# Trials on a nanobody modelled against a DinB family protein

The target is a DinB family protein from the Terrabacteria group, possibly a single domain of it.

Target sequence: MDARAVIEDGISRGRGVVERALDGLDDSDLAYRPSPEANPIGWMAWHIGRVEDMHVADLMGEEQLWTAEGFHERFGMPPEGDNFGTGNSLEQVNEVHPPSVQSLREYYRAVADRTDRYVATLSDADLDRELDEPQWTPRPTVGVRLNSLIHHVAHHGAQIAYLRGLLDGRADS

Starting nanobody (VHH): QVQLQESGGGLVQPGGSLRLSCAASGTTYPYMGMGWYRQAPGKERELVASILFRGIIKYAESVEGRFTISRDNVKNTLYLQMNSLKPEDTAMYYCRDELWESWGQGTQVTVSS

Folding the sequences together gives this model.
Amino acid sequence: MDARAVIEDGISRGRGVVERALDGLDDSDLAYRPSPEANPIGWMAWHIGRVEDMHVADLMGEEQLWTAEGFHERFGMPPEGDNFGTGNSLEQVNEVHPPSVQSLREYYRAVADRTDRYVATLSDADLDRELDEPQWTPRPTVGVRLNSLIHHVAHHGAQIAYLRGLLDGRADS
Amino acid sequence: QVQLQESGGGLVQPGGSLRLSCAASGTTYPYMGMGWYRQAPGKERELVASILFRGIIKYAESVEGRFTISRDNVKNTLYLQMNSLKPEDTAMYYCRDELWESWGQGTQVTVSS
């Protein structure tokens, strides 16, 4: 398995993690959090999509789907490409209201489909291209950035799965 | 795995200055960004300053113009220069790796007359 095939497999597994994390939720479940200060399921799913959208758009030199495809309007949010959830205060977390589980699925599918198309265009040599990010030493490459996204999706997907376990346990008791 | 160690906190008078450091170690470099956060007693942890991918820098409104985030690429160290300190800046200050979303142990900053 070459490096591009490993990245493709990781992206595919990450998509599966997100789809499973949303499977069977109703819209009211998106507000679930274990405490008032915790991030709710809806915010986490939105955050996964926003981070992948922003980074893949940057790799491609294109506008984010969030703005270019009007997903921000569907979420009732401003067309801000630089709010992908990182560093959000509790107030900012509480302003993220995905209208439905279906809206989250539609956004993430669009993002993941574009990621798949982008990765399919890459050679192994393309993965070694250094990014213009001199604030890091060594500079990241395309491959490193894509691997970082795979880790990010798995990380937050596991958080949602954990919250779902709490939610489902509460429903059963 | 990335390990983060903050230092440079202390007791300072209003109007004074401190420089916080966050040494990052381990095999993984924080390519998604890094940030400084703070938590005052009885308050939630809040973003103070971040340096993100492409070198995007953000500041909380309360510190803009007074604090400067920077990075030494050779030492793999994140800095926060804090000038014109106020009692409201009293908090535990944490460094965060935005890829792993891991935290350091924090360094206390106390601004009192």

The structures and binding effects described here may be plausible, but all are computed and none is measured. Numbering is sequential along each chain, with no antibody scheme.

The starting binder sits across the target's helices and neighboring loops. In CDR1, Tyr31 lies against the target's Trp136, Pro140 and Val144, while Met32 meets helical His55, Ser148 and His152. In CDR2, Phe53 covers the target's Met54, His55 and Asp58, and Arg54 forms a salt bridge with Asp58. CDR3 reaches the target's Thr86, Ser148, His151 and His156, and framework Arg71 and Asn73 hydrogen-bond to the target's backbone at Gln135 and Pro134. Each trial is compared with the parent, the best design up to that point.

## Trial 1: L99R

Leu99 in CDR3 rests against the target's helical Ser148. L99R is evaluated for its effect on binding, and the predicted call is strongly unfavorable. The variant has no reliable placement, perhaps because a long, charged side chain fits poorly where leucine sat. The parent stays.

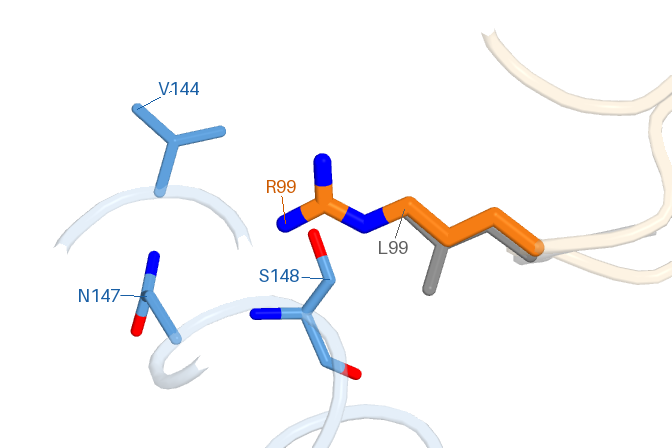
L99R overlaid on the parent's pose near target Val144, Asn147 and Ser148, with the old side chain gray, the new one orange and target residues blue. These views use one predicted model apiece and draw its polar contacts as dashes; only those that persist from model to model count as bonds in the text.

## Trial 2: G55D

Gly55 in CDR2 only grazes the target's loop residue Gln135. When you put G55D into the binder, predicted affinity falls. The binding geometry becomes uncertain, so contacts offer no explanation, though a short carboxylate close to the backbone may be awkward here. The change is dropped.

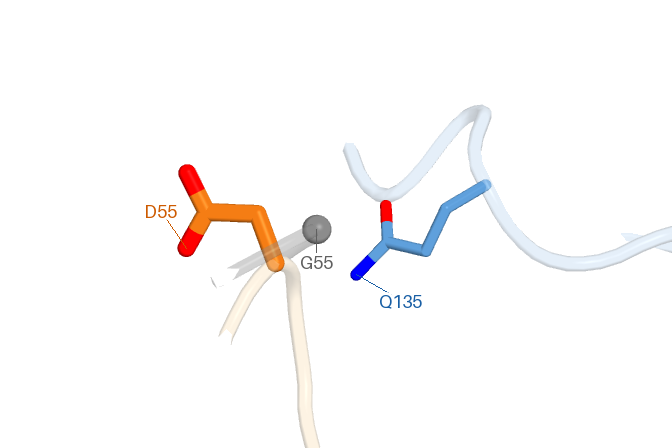
G55D beside target Gln135.

## Trial 3: G55E/K58L

Gly55 changes again, together with CDR2's Lys58, which touches the target's Asp82 and hydrogen-bonds to its backbone. Incorporating G55E/K58L is expected to leave affinity about the same. Glu55 reaches the target's Pro134 and Gln135, while Leu58 makes no lasting contact. Gain and loss may cancel, and position 55 can evidently hold a negative charge in this combination. The parent is kept.

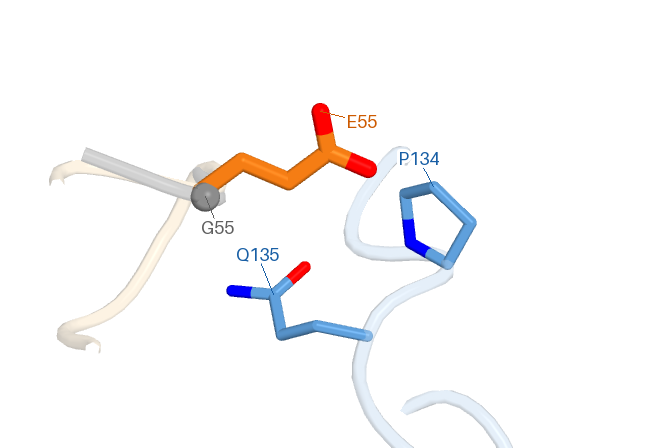
G55E with target Pro134 and Gln135.

## Trial 4: F53Y

Phe53 in CDR2 lies over the target's helical Met54, His55 and Asp58. Following F53Y, the complex is predicted to be more stable. Tyr53 keeps these partners and adds the target's Phe84, while the binder's Asn73 gains contact with Trp136 and Thr137. Tyrosine probably preserves the ring's fit while extending its reach with a polar tip. This variant becomes the parent.

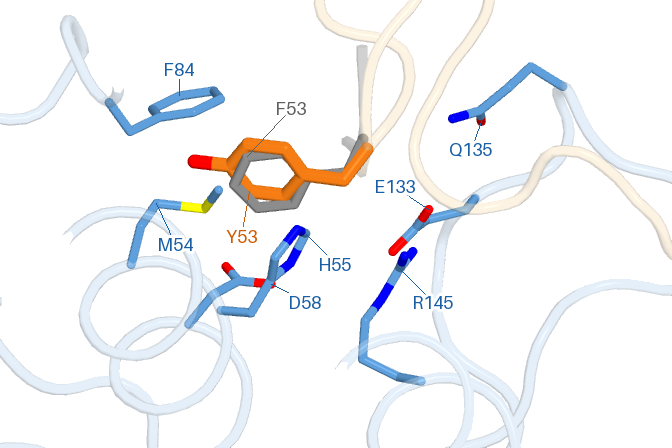
F53Y among target Met54, His55, Asp58 and Phe84.

## Trial 5: G33L/G55V/E98D

Gly33 in CDR1 and Gly55 brush the target's Trp136 and Gln135, respectively, and CDR3's Glu98 touches Thr86. G33L/G55V/E98D is assessed, and the computed verdict is strongly unfavorable. No dependable arrangement emerges. Replacing both glycines with branched residues could crowd or stiffen the loops, but the shorter acid may also contribute. None is retained.

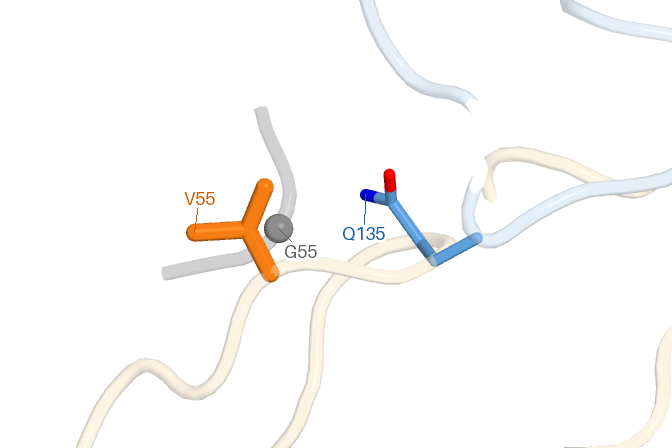
G55V overlaid on the parent's pose beside target Gln135.

## Trial 6: Y53M/E98Y

Tyr53 contacts the target's Met54, His55, Asp58 and Phe84, and Glu98 meets Thr86. With Y53M/E98Y in the binder, predicted affinity falls sharply. Met53 loses Asp58, while Tyr98 adds the target's Gly87. Elsewhere, the binder's Met32 trades Ser148 for Val51, and its Glu44 leaves Leu90. A flexible methionine may replace the ring poorly, although the two changes cannot be separated. The parent stands.

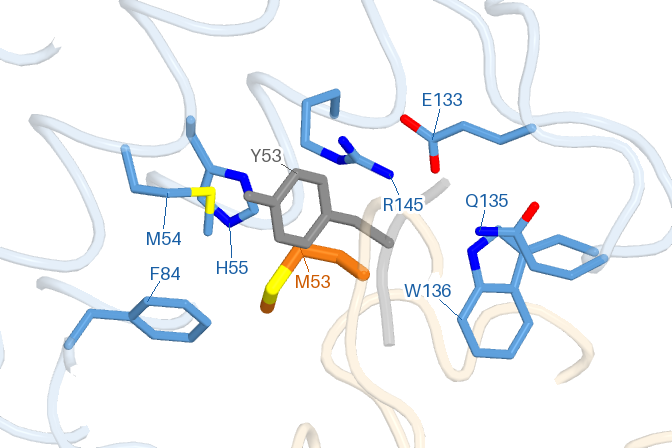
Y53M near target Met54, His55 and Phe84.

## Trial 7: Y31F

Tyr31 in CDR1 lies against the target's Trp136, Pro140 and Val144. It hydrogen-bonds to the backbone of Pro138, and its own backbone bonds to Arg145. Incorporating Y31F is predicted to reduce affinity. Phe31 gives up all of these and touches only the target's Ser148. In this parent, the hydroxyl seems to anchor the ring by the target loop. Tyr31 is kept.

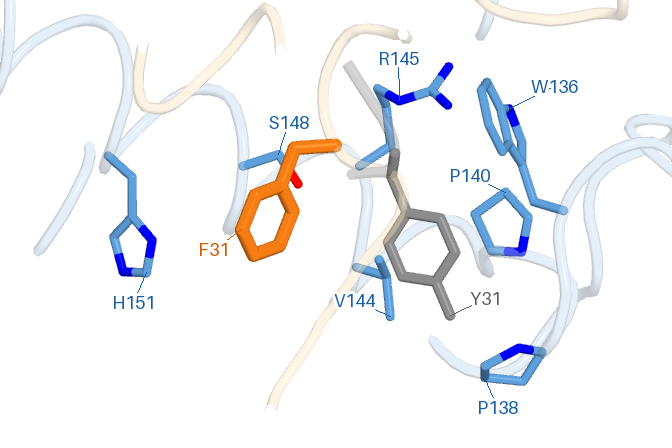
Y31F with target Trp136, Pro138, Pro140, Val144, Arg145 and Ser148.

## Trial 8: R54S/G55D/L99E

Arg54 forms a salt bridge with the target's Asp58, touches Glu133 and bonds to it through its own backbone. Gly55 skims Gln135, and Leu99 meets Ser148 and His152. Following R54S/G55D/L99E, the modelled complex is much less stable, with no trustworthy pose. Removing a positive charge and adding two acids near an already acidic target is a plausible cause, and G55D is unfavorable even alone. The set is discarded.

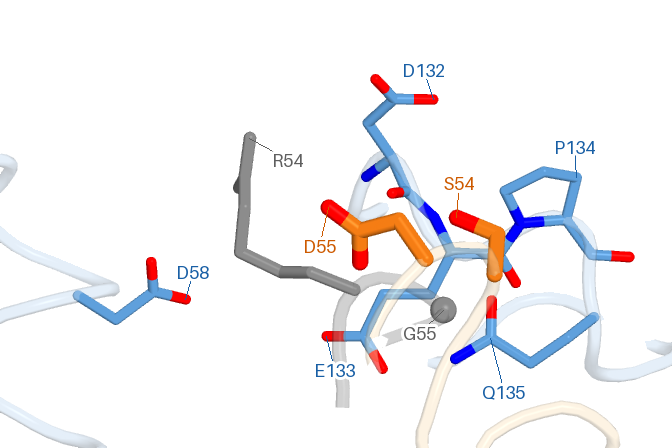
R54S and G55D overlaid on the parent's pose near target Asp58, Glu133, Pro134 and Gln135.

## Trial 9: P30S/Y31L

Pro30 in CDR1 lightly touches the target's Trp136, while Tyr31 holds its place by Trp136, Pro138, Pro140, Val144 and Arg145. P30S/Y31L is evaluated, and the predicted call is strongly unfavorable. The binder finds no convincing position. Leucine has neither a flat ring nor a hydroxyl, which may matter, though serine's part is unknown. The parent is unchanged.

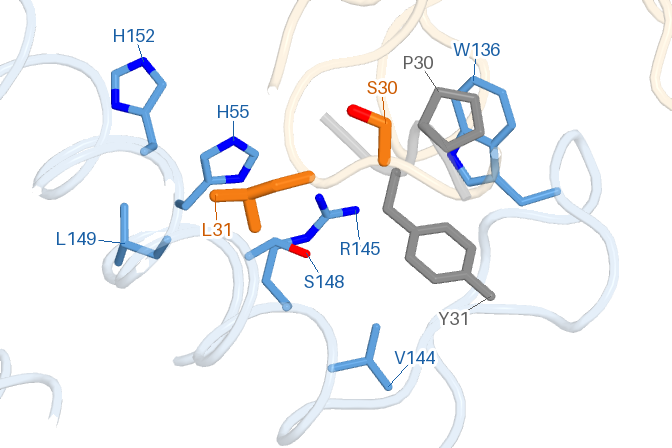
P30S and Y31L overlaid on the parent's pose near target His55, Trp136, Val144, Arg145 and Ser148.

## Trial 10: Y31W/M32R/Y53I

Tyr31 sits by the target's Trp136 loop, Met32 against His55, Ser148 and His152, and Tyr53 over Met54, His55, Asp58 and Phe84. When you introduce Y31W/M32R/Y53I, predicted affinity drops steeply. The pose is unresolved. A bulkier ring, a new charge and a lost ring all arrive at the center of the interface, and any could be responsible. None goes forward.

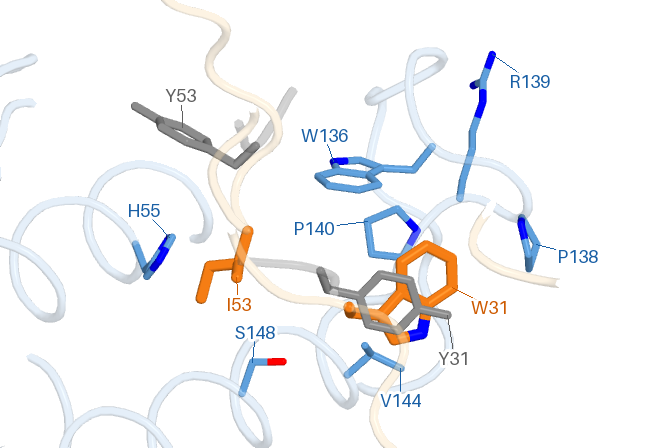
Y31W and Y53I with target His55, Trp136, Pro138, Pro140 and Val144.

## Trial 11: T28V/Y31F/R54N

Thr28 in CDR1 has no persistent target contact. Tyr31 still bonds to the target's Pro138 and Arg145, and Arg54 engages Asp58 and Glu133. Incorporating T28V/Y31F/R54N is predicted to boost affinity.

Phe31 now occupies a helical pocket formed by the target's Val51, His55, Arg145, Ser148, Leu149 and His152, with a backbone hydrogen bond to His55. The binder's Met32 leaves His55 and Ser148 for Val51, while its Thr27 and Tyr29 reach Pro138 and Val144. Val28 makes no stable contact, and Asn54 only brushes Asp58 and Gln135. The better-seated ring probably outweighs the lost salt bridge. Since Y31F alone is unfavorable, this arrangement appears to need one or both accompanying changes. All three enter the new parent.

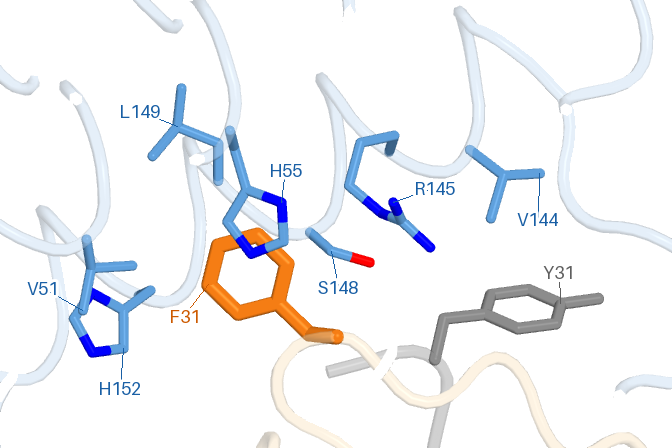
Y31F among target Val51, His55, Arg145, Ser148, Leu149 and His152.

## Trial 12: T27K/P30G

In CDR1, Thr27 touches the target's Pro138, and Pro30 lies against Trp136 with a backbone hydrogen bond to Arg145. Following T27K/P30G, the complex is computed to be more stable. Lys27 keeps Pro138, and Gly30 only skims Trp136. The binder's Val28 now meets Trp136 and pairs backbone to backbone with Thr137, which also bonds to framework Arg71. The binder's Lys58 and Asn73 lose hydrogen bonds to Asp82 and Gln135. Glycine's flexibility may let CDR1 settle along the target loop, though neither change is isolated. Both are carried forward.

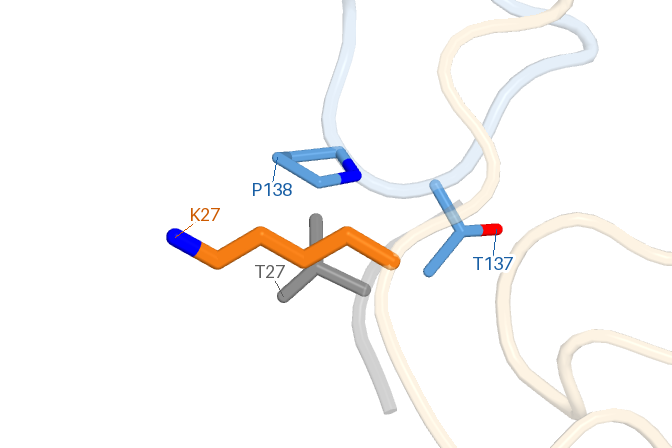
T27K beside target Thr137 and Pro138.

## Trial 13: F31Y

Phe31 fills the pocket between the target's Val51, His55, Arg145, Ser148, Leu149 and His152. F31Y is assessed, and the predicted effect on binding is strongly unfavorable. Tyr31 keeps the same partners, but the binder's Arg71 and Asn76 lose their hold on Thr137. Contacts explain the size of the loss poorly. A hydroxyl that suits the ring's earlier position may be costly to bury in this pocket. Phe31 stays.

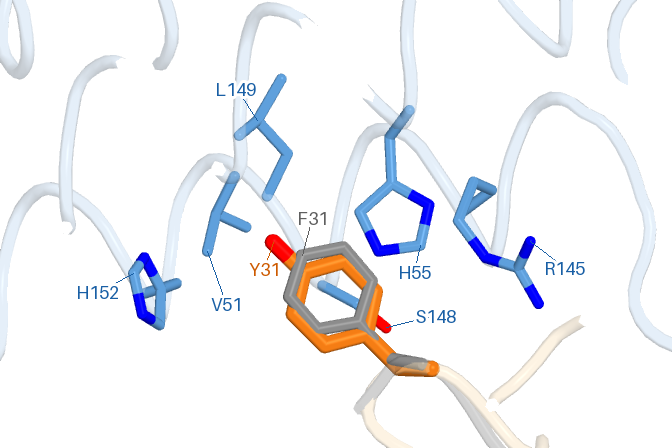
F31Y among target Val51, His55, Arg145, Ser148, Leu149 and His152.

## Trial 14: L52S

Leu52 in CDR2 makes only glancing contact with the target's Asp82, Phe84, Gln135 and Trp136. When you put L52S into the binder, predicted affinity falls sharply. Ser52 retains just a light touch on Trp136. Such faint contacts hardly account for the result, so leucine may instead support the shape of CDR2. The parent is retained.

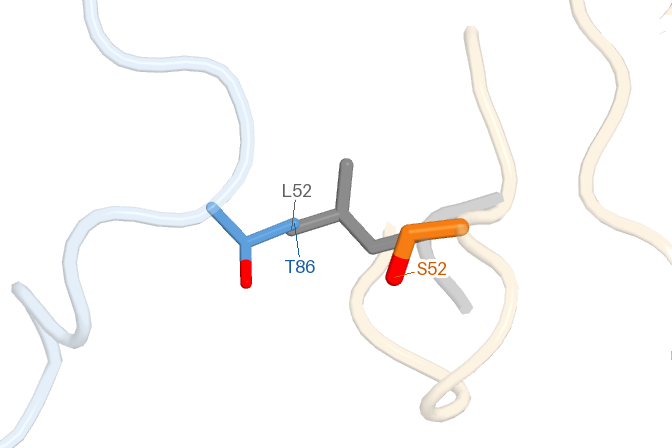
L52S near target Thr86, with the parent overlaid on the variant's pose.

## Trial 15: Y53I

Tyr53 covers the target's Met54, His55 and Asp58, and its backbone now hydrogen-bonds to Gln135 and Trp136. Incorporating Y53I is expected to reduce affinity greatly. Ile53 keeps Met54 and His55 but loses Asp58 and both bonds. The binder's Phe31 also loses Arg145, while its Tyr37 gains Gly87. A short, branched residue probably cannot span helix and loop as tyrosine does. The change is rejected.

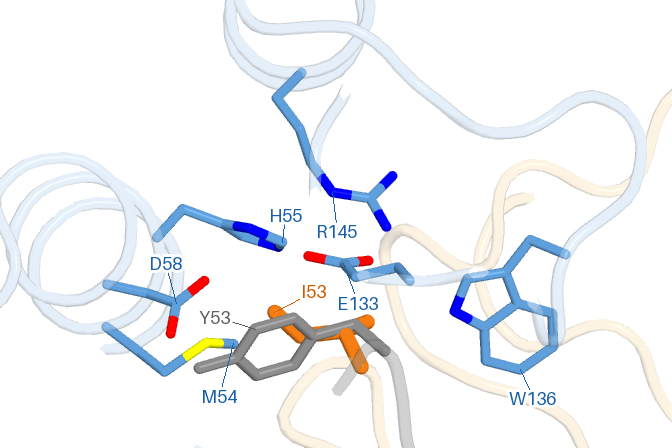
Y53I with target Met54, His55, Asp58, Trp136 and Arg145.

## Trial 16: Y29K/F31P

Tyr29 in CDR1 rests on the target's Pro138, Pro140 and Val144, and Phe31 sits in the helical pocket. Following Y29K/F31P, the predicted complex is far less stable. No credible binding mode remains. Both rings are gone from largely nonpolar sites, and proline may also distort CDR1. The parent stays.

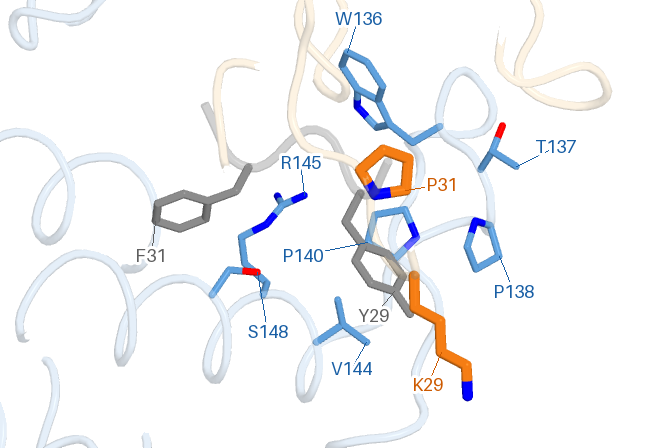
Y29K and F31P overlaid on the parent's pose near target Trp136, Pro138, Pro140, Val144 and Arg145.

## The resulting design

The best design comes from trial 12 and carries T27K/T28V/P30G/Y31F/F53Y/R54N. It is predicted to bind far better than the start, and its modelled interface is confident.

Final sequence: QVQLQESGGGLVQPGGSLRLSCAASGKVYGFMGMGWYRQAPGKERELVASILYNGIIKYAESVEGRFTISRDNVKNTLYLQMNSLKPEDTAMYYCRDELWESWGQGTQVTVSS

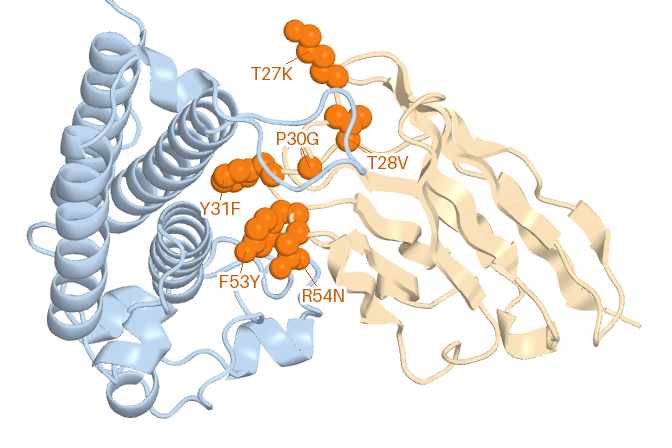
The whole final complex, with the target pale blue, the binder pale orange and side chains that differ from the start as orange spheres.

## What the predictions favor

The predictions favor aromatic anchors at binder positions 31 and 53. Position 31 prefers phenylalanine once CDR1 is seated in the helical pocket around the target's His55 and Leu149, whereas tyrosine does better in the earlier arrangement by Pro138. Position 53 prefers tyrosine across the target's Met54, His55 and Asp58.

The target's loop from Pro134 to Pro140 wants nonpolar cover and hydrogen-bond partners. The binder's Val28, Tyr29, Met34 and Ile51 supply cover, and framework Arg71 and Asn73 supply bonds. Gly30 accompanies this fit, and Leu52 is worth keeping despite its light contacts. The binder's Lys58 ends in a salt bridge with the target's Asp82, while the one from Arg54 is dispensable in the favored combination. An untested weak point is the binder's Glu44, close to the like-charged target Glu37.

The predictions argue against tyrosine in the helical pocket, isoleucine at 53, serine at 52, aspartate at 55 and arginine at 99. Every variant that removes the aromatic ring at 31 or 53 also fares much worse, although most carry other changes too.